Design review of a minibinder against a Naegleria ADF-H domain

A methionine on one of the target's helices was the most distinctive residue of this site, a long, flexible, nonpolar side chain with lysines close by. The target was an ADF-H domain-containing protein from Naegleria, and the binder was a helical minibinder of 67 residues.

Target sequence: MAGVAISDDVVQSFNNMKLKKEDAPSQAIKFKMSNDLKSVEVLEKVPKGTSYEEIVASLPEDDCLYAVVDFHYDNEDGHREKMIFINWAPVKAPIKKKMVYAATKGSVKDKLVGISLEIQATDKSEVDAKTVIDKCNLISK

Starting design: QSFYDILKNMGLSKEEIKELVKIFYKAIEKKESAEEILEILEKKYPEFSGNSEIIETVVKEFVKALQ

Predicted complex (target, then binder):
């Protein structure tokens, strides 16, 4: 294990979003490592109603982050909701960060119970709505 | 699973993968320590300066994954 601590707020914010126990509901939560790389922390709670396209547009071009998204979509059987985990590691991000985020993601996911789908993405086309819907449909059959 | 596949799943570019594969395999062949691998990485990628305890742990995990 990389020795990066996972802040209690990461787990608490995720659980509150998942269980709909937030005073101000979230559509997504962004996490990042502290500058000294010693902890994973909450970066931002994205308000409920923010479109998925806006969430993807907000992903930085030159830095890593993790995100969890309450993803809403329709299929043949009706409306679906899936909690997705995005490991965002864009090409322009520093290689040091890519290595530390990759080594830490397992520990983060282990604490975030209820993730239906993990997406590893290096550019926004790998995480656009169509791509996510296709992956969600594959696991929902 | 090859070290190449591990690095590809991290989102590294083809150029970055080639450089890291060369550095890590050569270091393992020469039995270099994680600290020595970090010195090589810092020379190639100046951003590796700092946070050596965490980065050494990550380097050790990658070396272990190759074995």
């Amino acid at each position: 294990m990389a020795g990066v601590a996972i802040s209690d707020d990461v787990v608490q914010s995720f659980n509150n979003m998942k269980l709909k126990k937030e005073d101000a509901p979230s559509q997504a939560i962004k996490f990042k490592m502290s500058n000294d790389l010693k902890s994973v922390e909450v970066l931002e709670k994205v308000p409920k109603g923010t479109s998925y396209e806006e969430i993807v547009a907000s992903l930085p071009e030159d830095d890593c982050l993790y995100a969890v998204v309450d993803f809403h979509y329709d299929n043949e059987d009706g409306h679906r909701e899936k909690m997705i985990f995005i490991n965002w590691a864009p090409v322009k991000a520093p290689i040091k960060k890519k290595m530390v985020y990759a080594a830490t993601k397992g520990s983060v996911k282990d604490k975030l119970v209820g993730i239906s789908l993990e997406i590893q993405a290096t550019d926004k086309s790998e995480v656009d709505a169509k791509t996510v819907i296709d992956k969600c449909n594959l696991i929902s059959k | 699973q090859s070290f190449y596949d591990i690095l590809k799943n991290m989102g590294l570019s083809k150029e970055e993968i080639k450089e890291l594969v060369k550095i890590f395999y050569k270091a393992i062949e020469k039995k270099e320590s994680a600290e020595e691998i970090l010195e090589i990485l810092e020379k190639k990628y100046p951003e590796f300066s700092g946070n050596s305890e965490i980065i050494e742990t990550v380097v050790k995990e990658f070396v272990k994954a190759l074995q």

All structures and binding outcomes here were computed predictions, and none was measured.

In the starting model, binder Met10, Phe48, Val58 and Phe62 surrounded that methionine, target Met99. The binder loop before helix 4 lay against target Pro94, Ile95 and Lys96, while helix 4 reached the target's Leu37, Lys38 and N-terminus. Each step edited the running best, initially this design.

The first step combined E47P, I54R and E61Y, and the calculation strongly disfavored it. Binder Glu47 had hydrogen-bonded to the backbone of target Ile95 and Lys96, Ile54 had rested on target Leu37 and Lys38, and Glu61 had held the target's N-terminus. The variant could not be placed reliably. Proline lacks both a carboxylate and a backbone NH, which may have hurt the loop, but no edit was isolated.

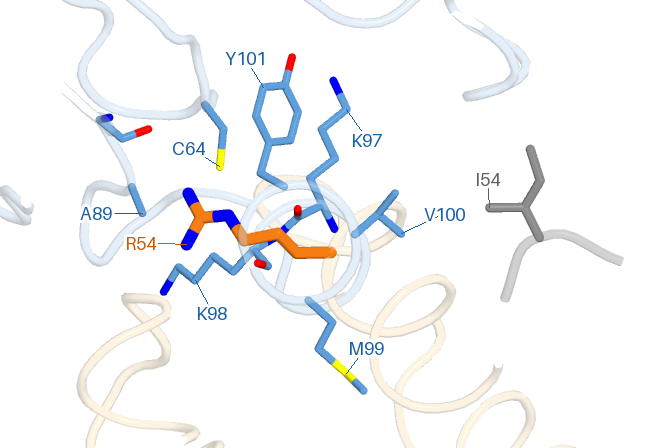
I54R overlaid on the earlier pose near target Lys97, Met99 and Val100, with the old side chain gray, the new one orange and target residues blue. Each close-up shows one of several predicted models, with close polar atoms joined by dashes; the discussion ignores those that don't recur across predictions.

N9I with E16I was also strongly disfavored. Binder Asn9 in helix 1 had only grazed target Gln120, whereas Glu16 in helix 2 had met target Ile95 and formed a salt bridge with Lys98. Isoleucine could not supply that charge, though without a trustworthy pose the cause remained uncertain.

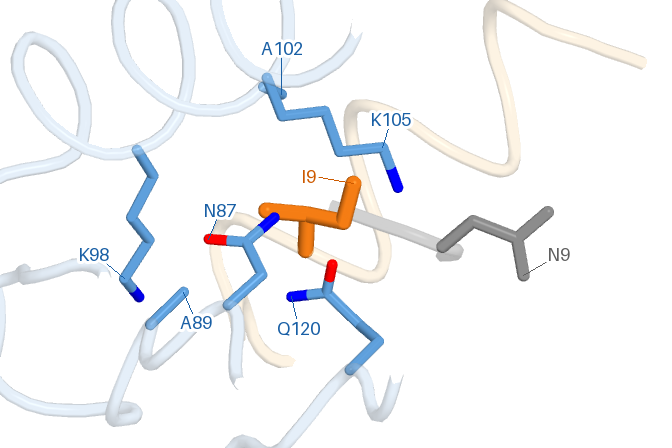
N9I overlaid on the earlier pose, beside target Asn87, Ala102, Lys105 and Gln120.

E61K, made alone, was favored and became the running best. This helix 4 position gave up target Met1 and Ala2 and instead hydrogen-bonded to the backbone of target Ala103. Lysine can donate to a carbonyl oxygen, so it plausibly tied the binder to the target helix, a firmer partner than a chain end.

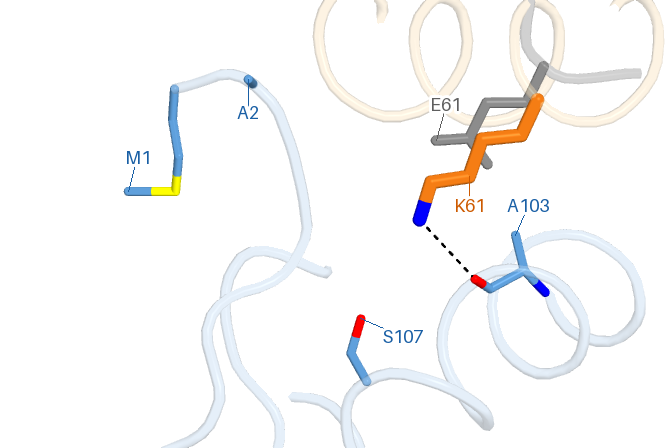
E61K with target Met1, Ala2, Ala103 and Ser107.

Next came I6L, L20M and E47D, which the calculation favored, and all three were carried forward. Binder Leu6 brushed target Ala102 and Ala103, while Met20 touched target Ile95 less than leucine had. The shorter Asp47 kept target Pro94 and the hydrogen bond to the Ile95 backbone but let go of Lys96. Elsewhere, binder Asn9, Met10 and Leu41 gained packing against target Ala102, Lys98 and Met99, respectively, so the benefit may have come from a general resettling.

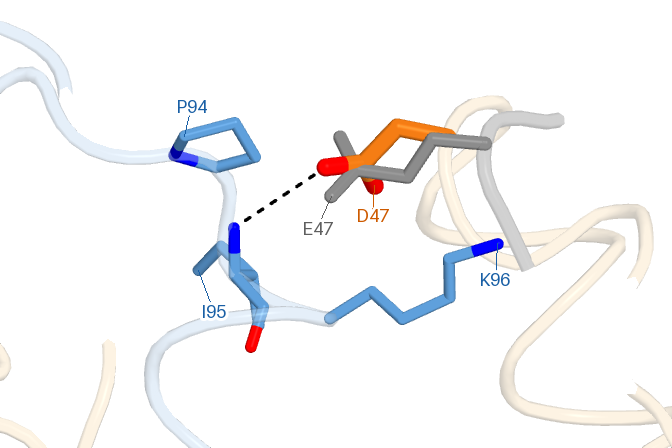
E47D beside target Pro94, Ile95 and Lys96.

N9A with I55M was favored as well, and both edits stayed. Binder Ala9 lost asparagine's contact with target Lys105, kept its packing on Ala102 and its backbone hydrogen bond to Asn87, and added another to Gln120. In helix 4, binder Met55 reached target Val100 as well as Lys96. A small residue may have let helix 1 sit closer while a longer one extended the nonpolar contact, but their shares were not separated.

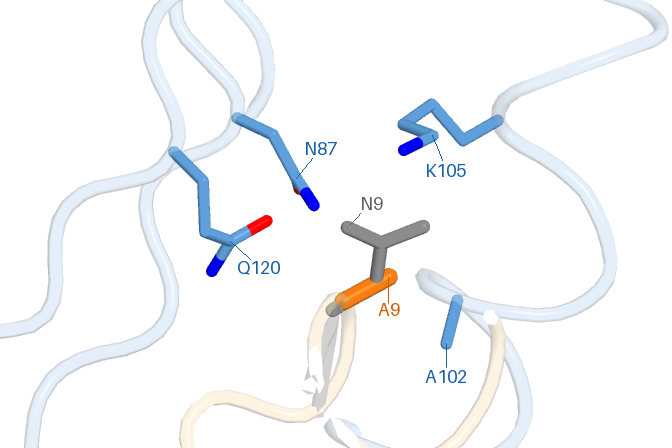
N9A among target Asn87, Ala102, Lys105 and Gln120.

K26E was neither favored nor disfavored, and it was not kept. This helix 2 position had no lasting target contact with either residue, which probably explained why reversing its charge mattered so little.

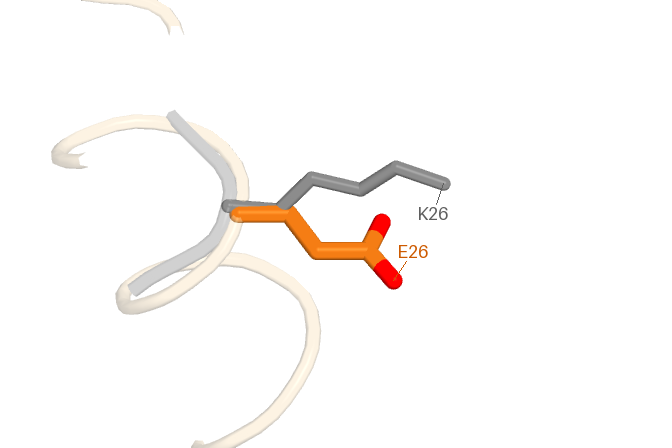
K26E, with no target residue near enough to be drawn.

K8D with I54V left the prediction about level and the running best unchanged. Binder position 8 skimmed target Gln120 either way, and Val54 covered target Leu37 and Lys38 as isoleucine had. The smaller branched side chain appeared adequate for that patch.

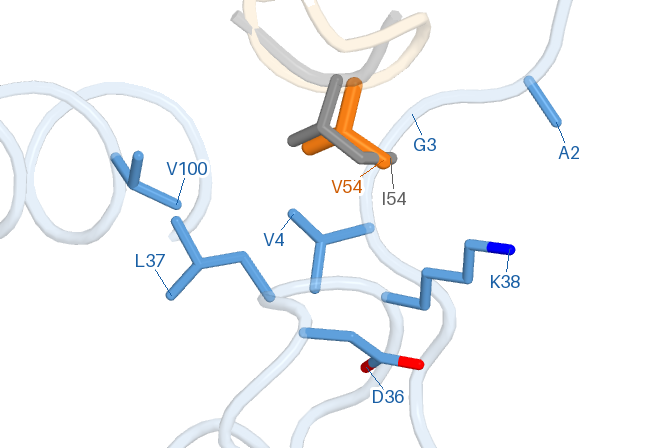
I54V near target Gly3, Leu37, Lys38 and Val100.

The step joining M10W, F48W and M55W was heavily disfavored. The original binder residues had together enclosed the target helix from Ile95 to Val100, and the variant yielded no dependable pose. Three rigid indole rings probably overcrowded that space.

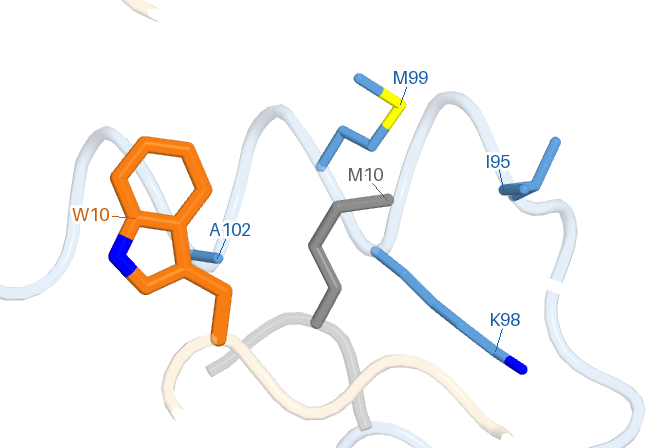
M10W with target Ile95, Lys98, Met99 and Ala102.

L6S and L12M together were disfavored. Binder Ser6 lost leucine's light touch on target Ala102 and Ala103, while Met12, in the loop after helix 1, reached target Met99. Binder Met10 left Met99, and Ala9 lost target Asn87 and Ala102. The salt bridge from binder Glu16 to target Lys98 returned, but apparently did not make up for the disturbance to helix 1.

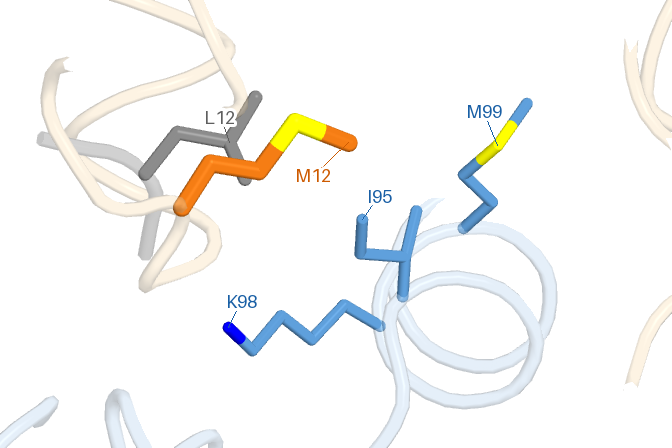
L12M beside target Ile95, Lys98 and Met99.

A9F with G11H was disfavored by a wide margin. In the binder loop, His11 gained packing against target Val91 and Thr122 and a hydrogen bond to Thr122, where glycine had made only glancing contacts. Binder Phe9 leaned on target Gln120 but lost both backbone hydrogen bonds and the contact with Ala102. The added bulk may have held the end of helix 1 away from the target strands.

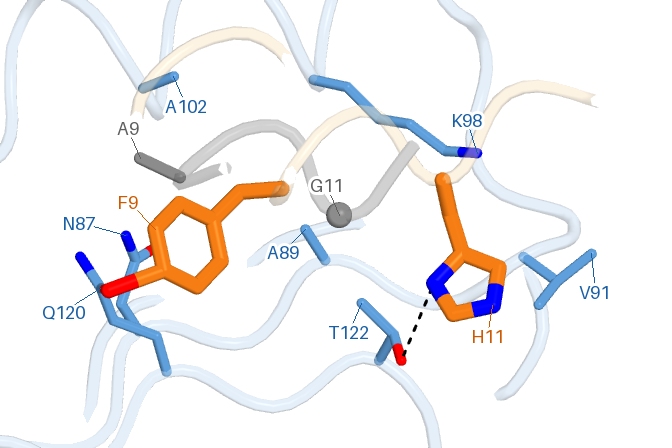
A9F and G11H with target Asn87, Val91, Ala102, Gln120 and Thr122.

M10W, I54R and T57L followed, and the calculation disfavored the set. Binder Trp10 met target Ala102 in place of Lys98 and Met99. Binder Arg54 lost target Lys38 but hydrogen-bonded to Thr104 and the Leu37 backbone, and binder Leu57 settled on target Ala2. Meanwhile binder Ala9 lost its hydrogen bonds and packing, possibly because the neighboring tryptophan displaced it.

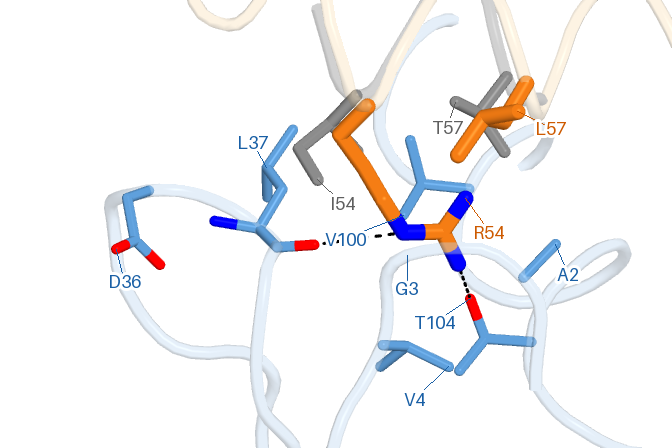
I54R and T57L near target Ala2, Leu37 and Thr104.

L12K paired with I54T was strongly disfavored, and no reliable complex emerged. Binder Leu12 had lain near target Ile95 and Lys98, where a lysine might have met charge repulsion. Threonine at binder position 54 would have brought a hydroxyl to the nonpolar contact with target Leu37. Either could have been responsible.

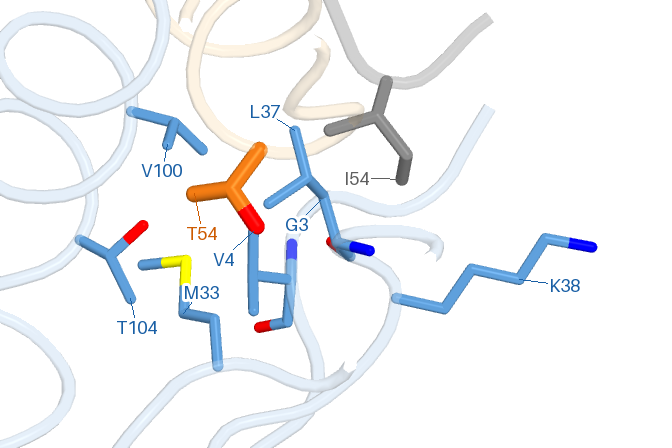
I54T overlaid on the earlier pose, near target Leu37, Lys38 and Val100.

E16P with F62Y was likewise strongly disfavored, leaving the binder's placement uncertain. Binder Glu16 had by then only skirted target Ile95 and Lys98, but proline could have distorted helix 2. Binder Phe62 had pressed against target Met99, where tyrosine's hydroxyl may have lacked a partner.

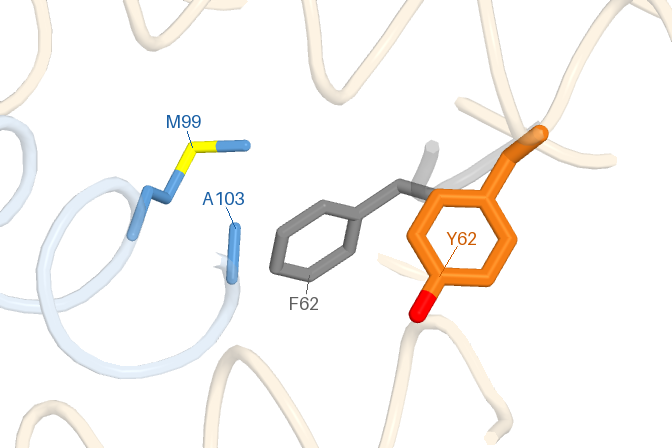
F62Y overlaid on the earlier pose, beside target Met99 and Ala103.

When F48L and F62L were made together, the calculation disfavored them. Binder Leu48 kept target Lys96 but lost Ile95 and Met99, and Leu62 made no sustained target contact. Binder Ala9 also slipped from target Asn87 and Ala102. Removing both rings probably left too little packing around Met99.

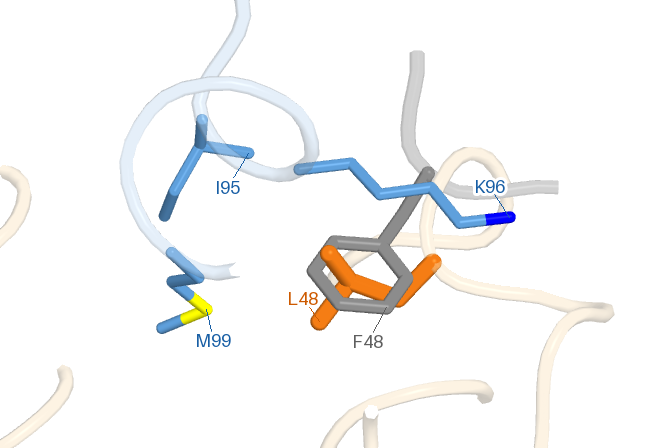
F48L with target Ile95, Lys96 and Met99.

The combination of L12F, F24Y and V58I was sharply disfavored. Binder Phe12 spread over target Ile95, Lys98 and Met99, Tyr24 remained marginal, and Ile58 kept valine's target partners, Met99, Val100 and Ala103. However, binder Ala9 again lost target Asn87 and Ala102, and Met10 lost target Lys98. Crowding was plausible, though the contacts did not fully explain so large a drop.

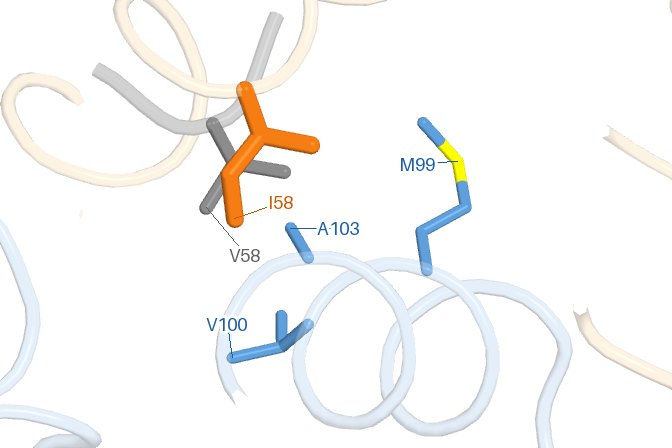
V58I against target Met99, Val100 and Ala103.

K8D with F48V was favored, and the pair entered the running best. Binder Asp8 still only grazed target Gln120. Val48 kept target Ile95 and Lys96 and gave up Met99, which binder Met55 now reached. Since K8D had appeared in a neutral step, F48V was the likelier contributor, although it was never tested alone. Unlike the earlier double leucine variant, this one preserved the contact from position 48 to Ile95 and left binder Phe62 in place.

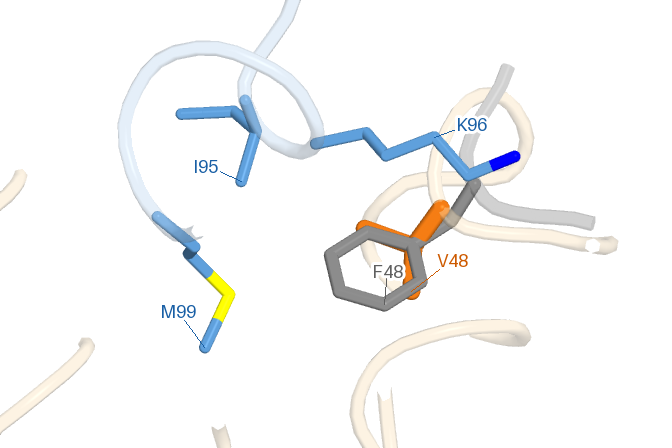
F48V beside target Ile95, Lys96 and Met99.

K26E, I54V and T57P together made no appreciable difference to the calculation and were not adopted. Binder Glu26 stayed off the interface, Val54 held target Leu37 and Lys38 while trading Gly3 for Val100, and Pro57 loosened the contact with target Ala2. A new salt bridge from binder Glu53 to target Lys38 may have offset packing lost by binder Val48 and Met55.

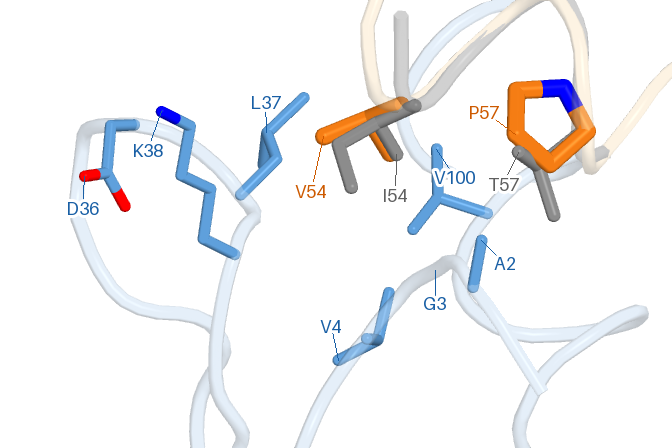
I54V and T57P near target Ala2, Leu37, Lys38 and Val100.

The best design overall carried I6L, K8D, N9A, L20M, E47D, F48V, I55M and E61K. The calculation strongly favored it over the start, and its interface was predicted with confidence.

Final design: QSFYDLLDAMGLSKEEIKEMVKIFYKAIEKKESAEEILEILEKKYPDVSGNSEIMETVVKKFVKALQ

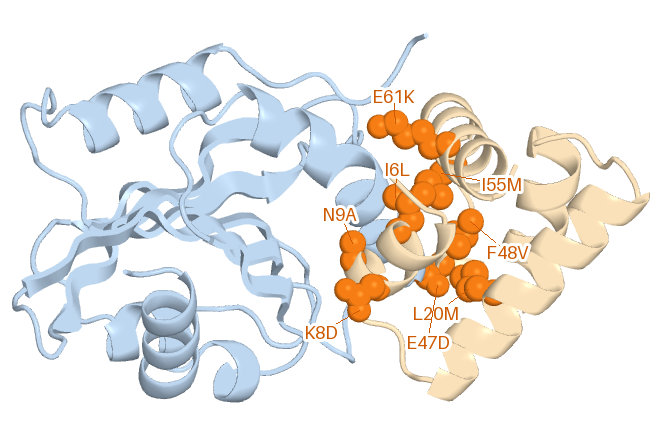
The whole final complex, with the target pale blue, the binder pale orange and side chains that differ from the start as orange spheres.

Taken together, the predictions favored a close nonpolar collar around target Met99, made of binder Met10, Leu41, Met55, Val58 and Phe62, with Tyr45 and Val48 covering target Ile95. Isoleucine or valine at binder position 54 suited target Leu37 and Lys38. Polar contacts framed this core: binder Asp47 met the backbone of target Ile95 and Lys96, binder Ser49, Gly50 and Asn51 hydrogen-bonded to Lys96, and binder Lys61 reached the backbone of target Ala103. The favored designs also came to carry a small alanine at position 9, its backbone bonded to target Asn87 and Gln120. Every disfavored variant that could be placed had lost that position's contacts with Asn87 and Ala102, whatever it gained elsewhere.

The predictions argued against bulky aromatics at binder positions 9, 10 and 12, polar or charged residues at 54, proline at 16 or 47, and removing the rings at 48 and 62 together. Each of those cautions came from combined edits, so none was established for a single substitution.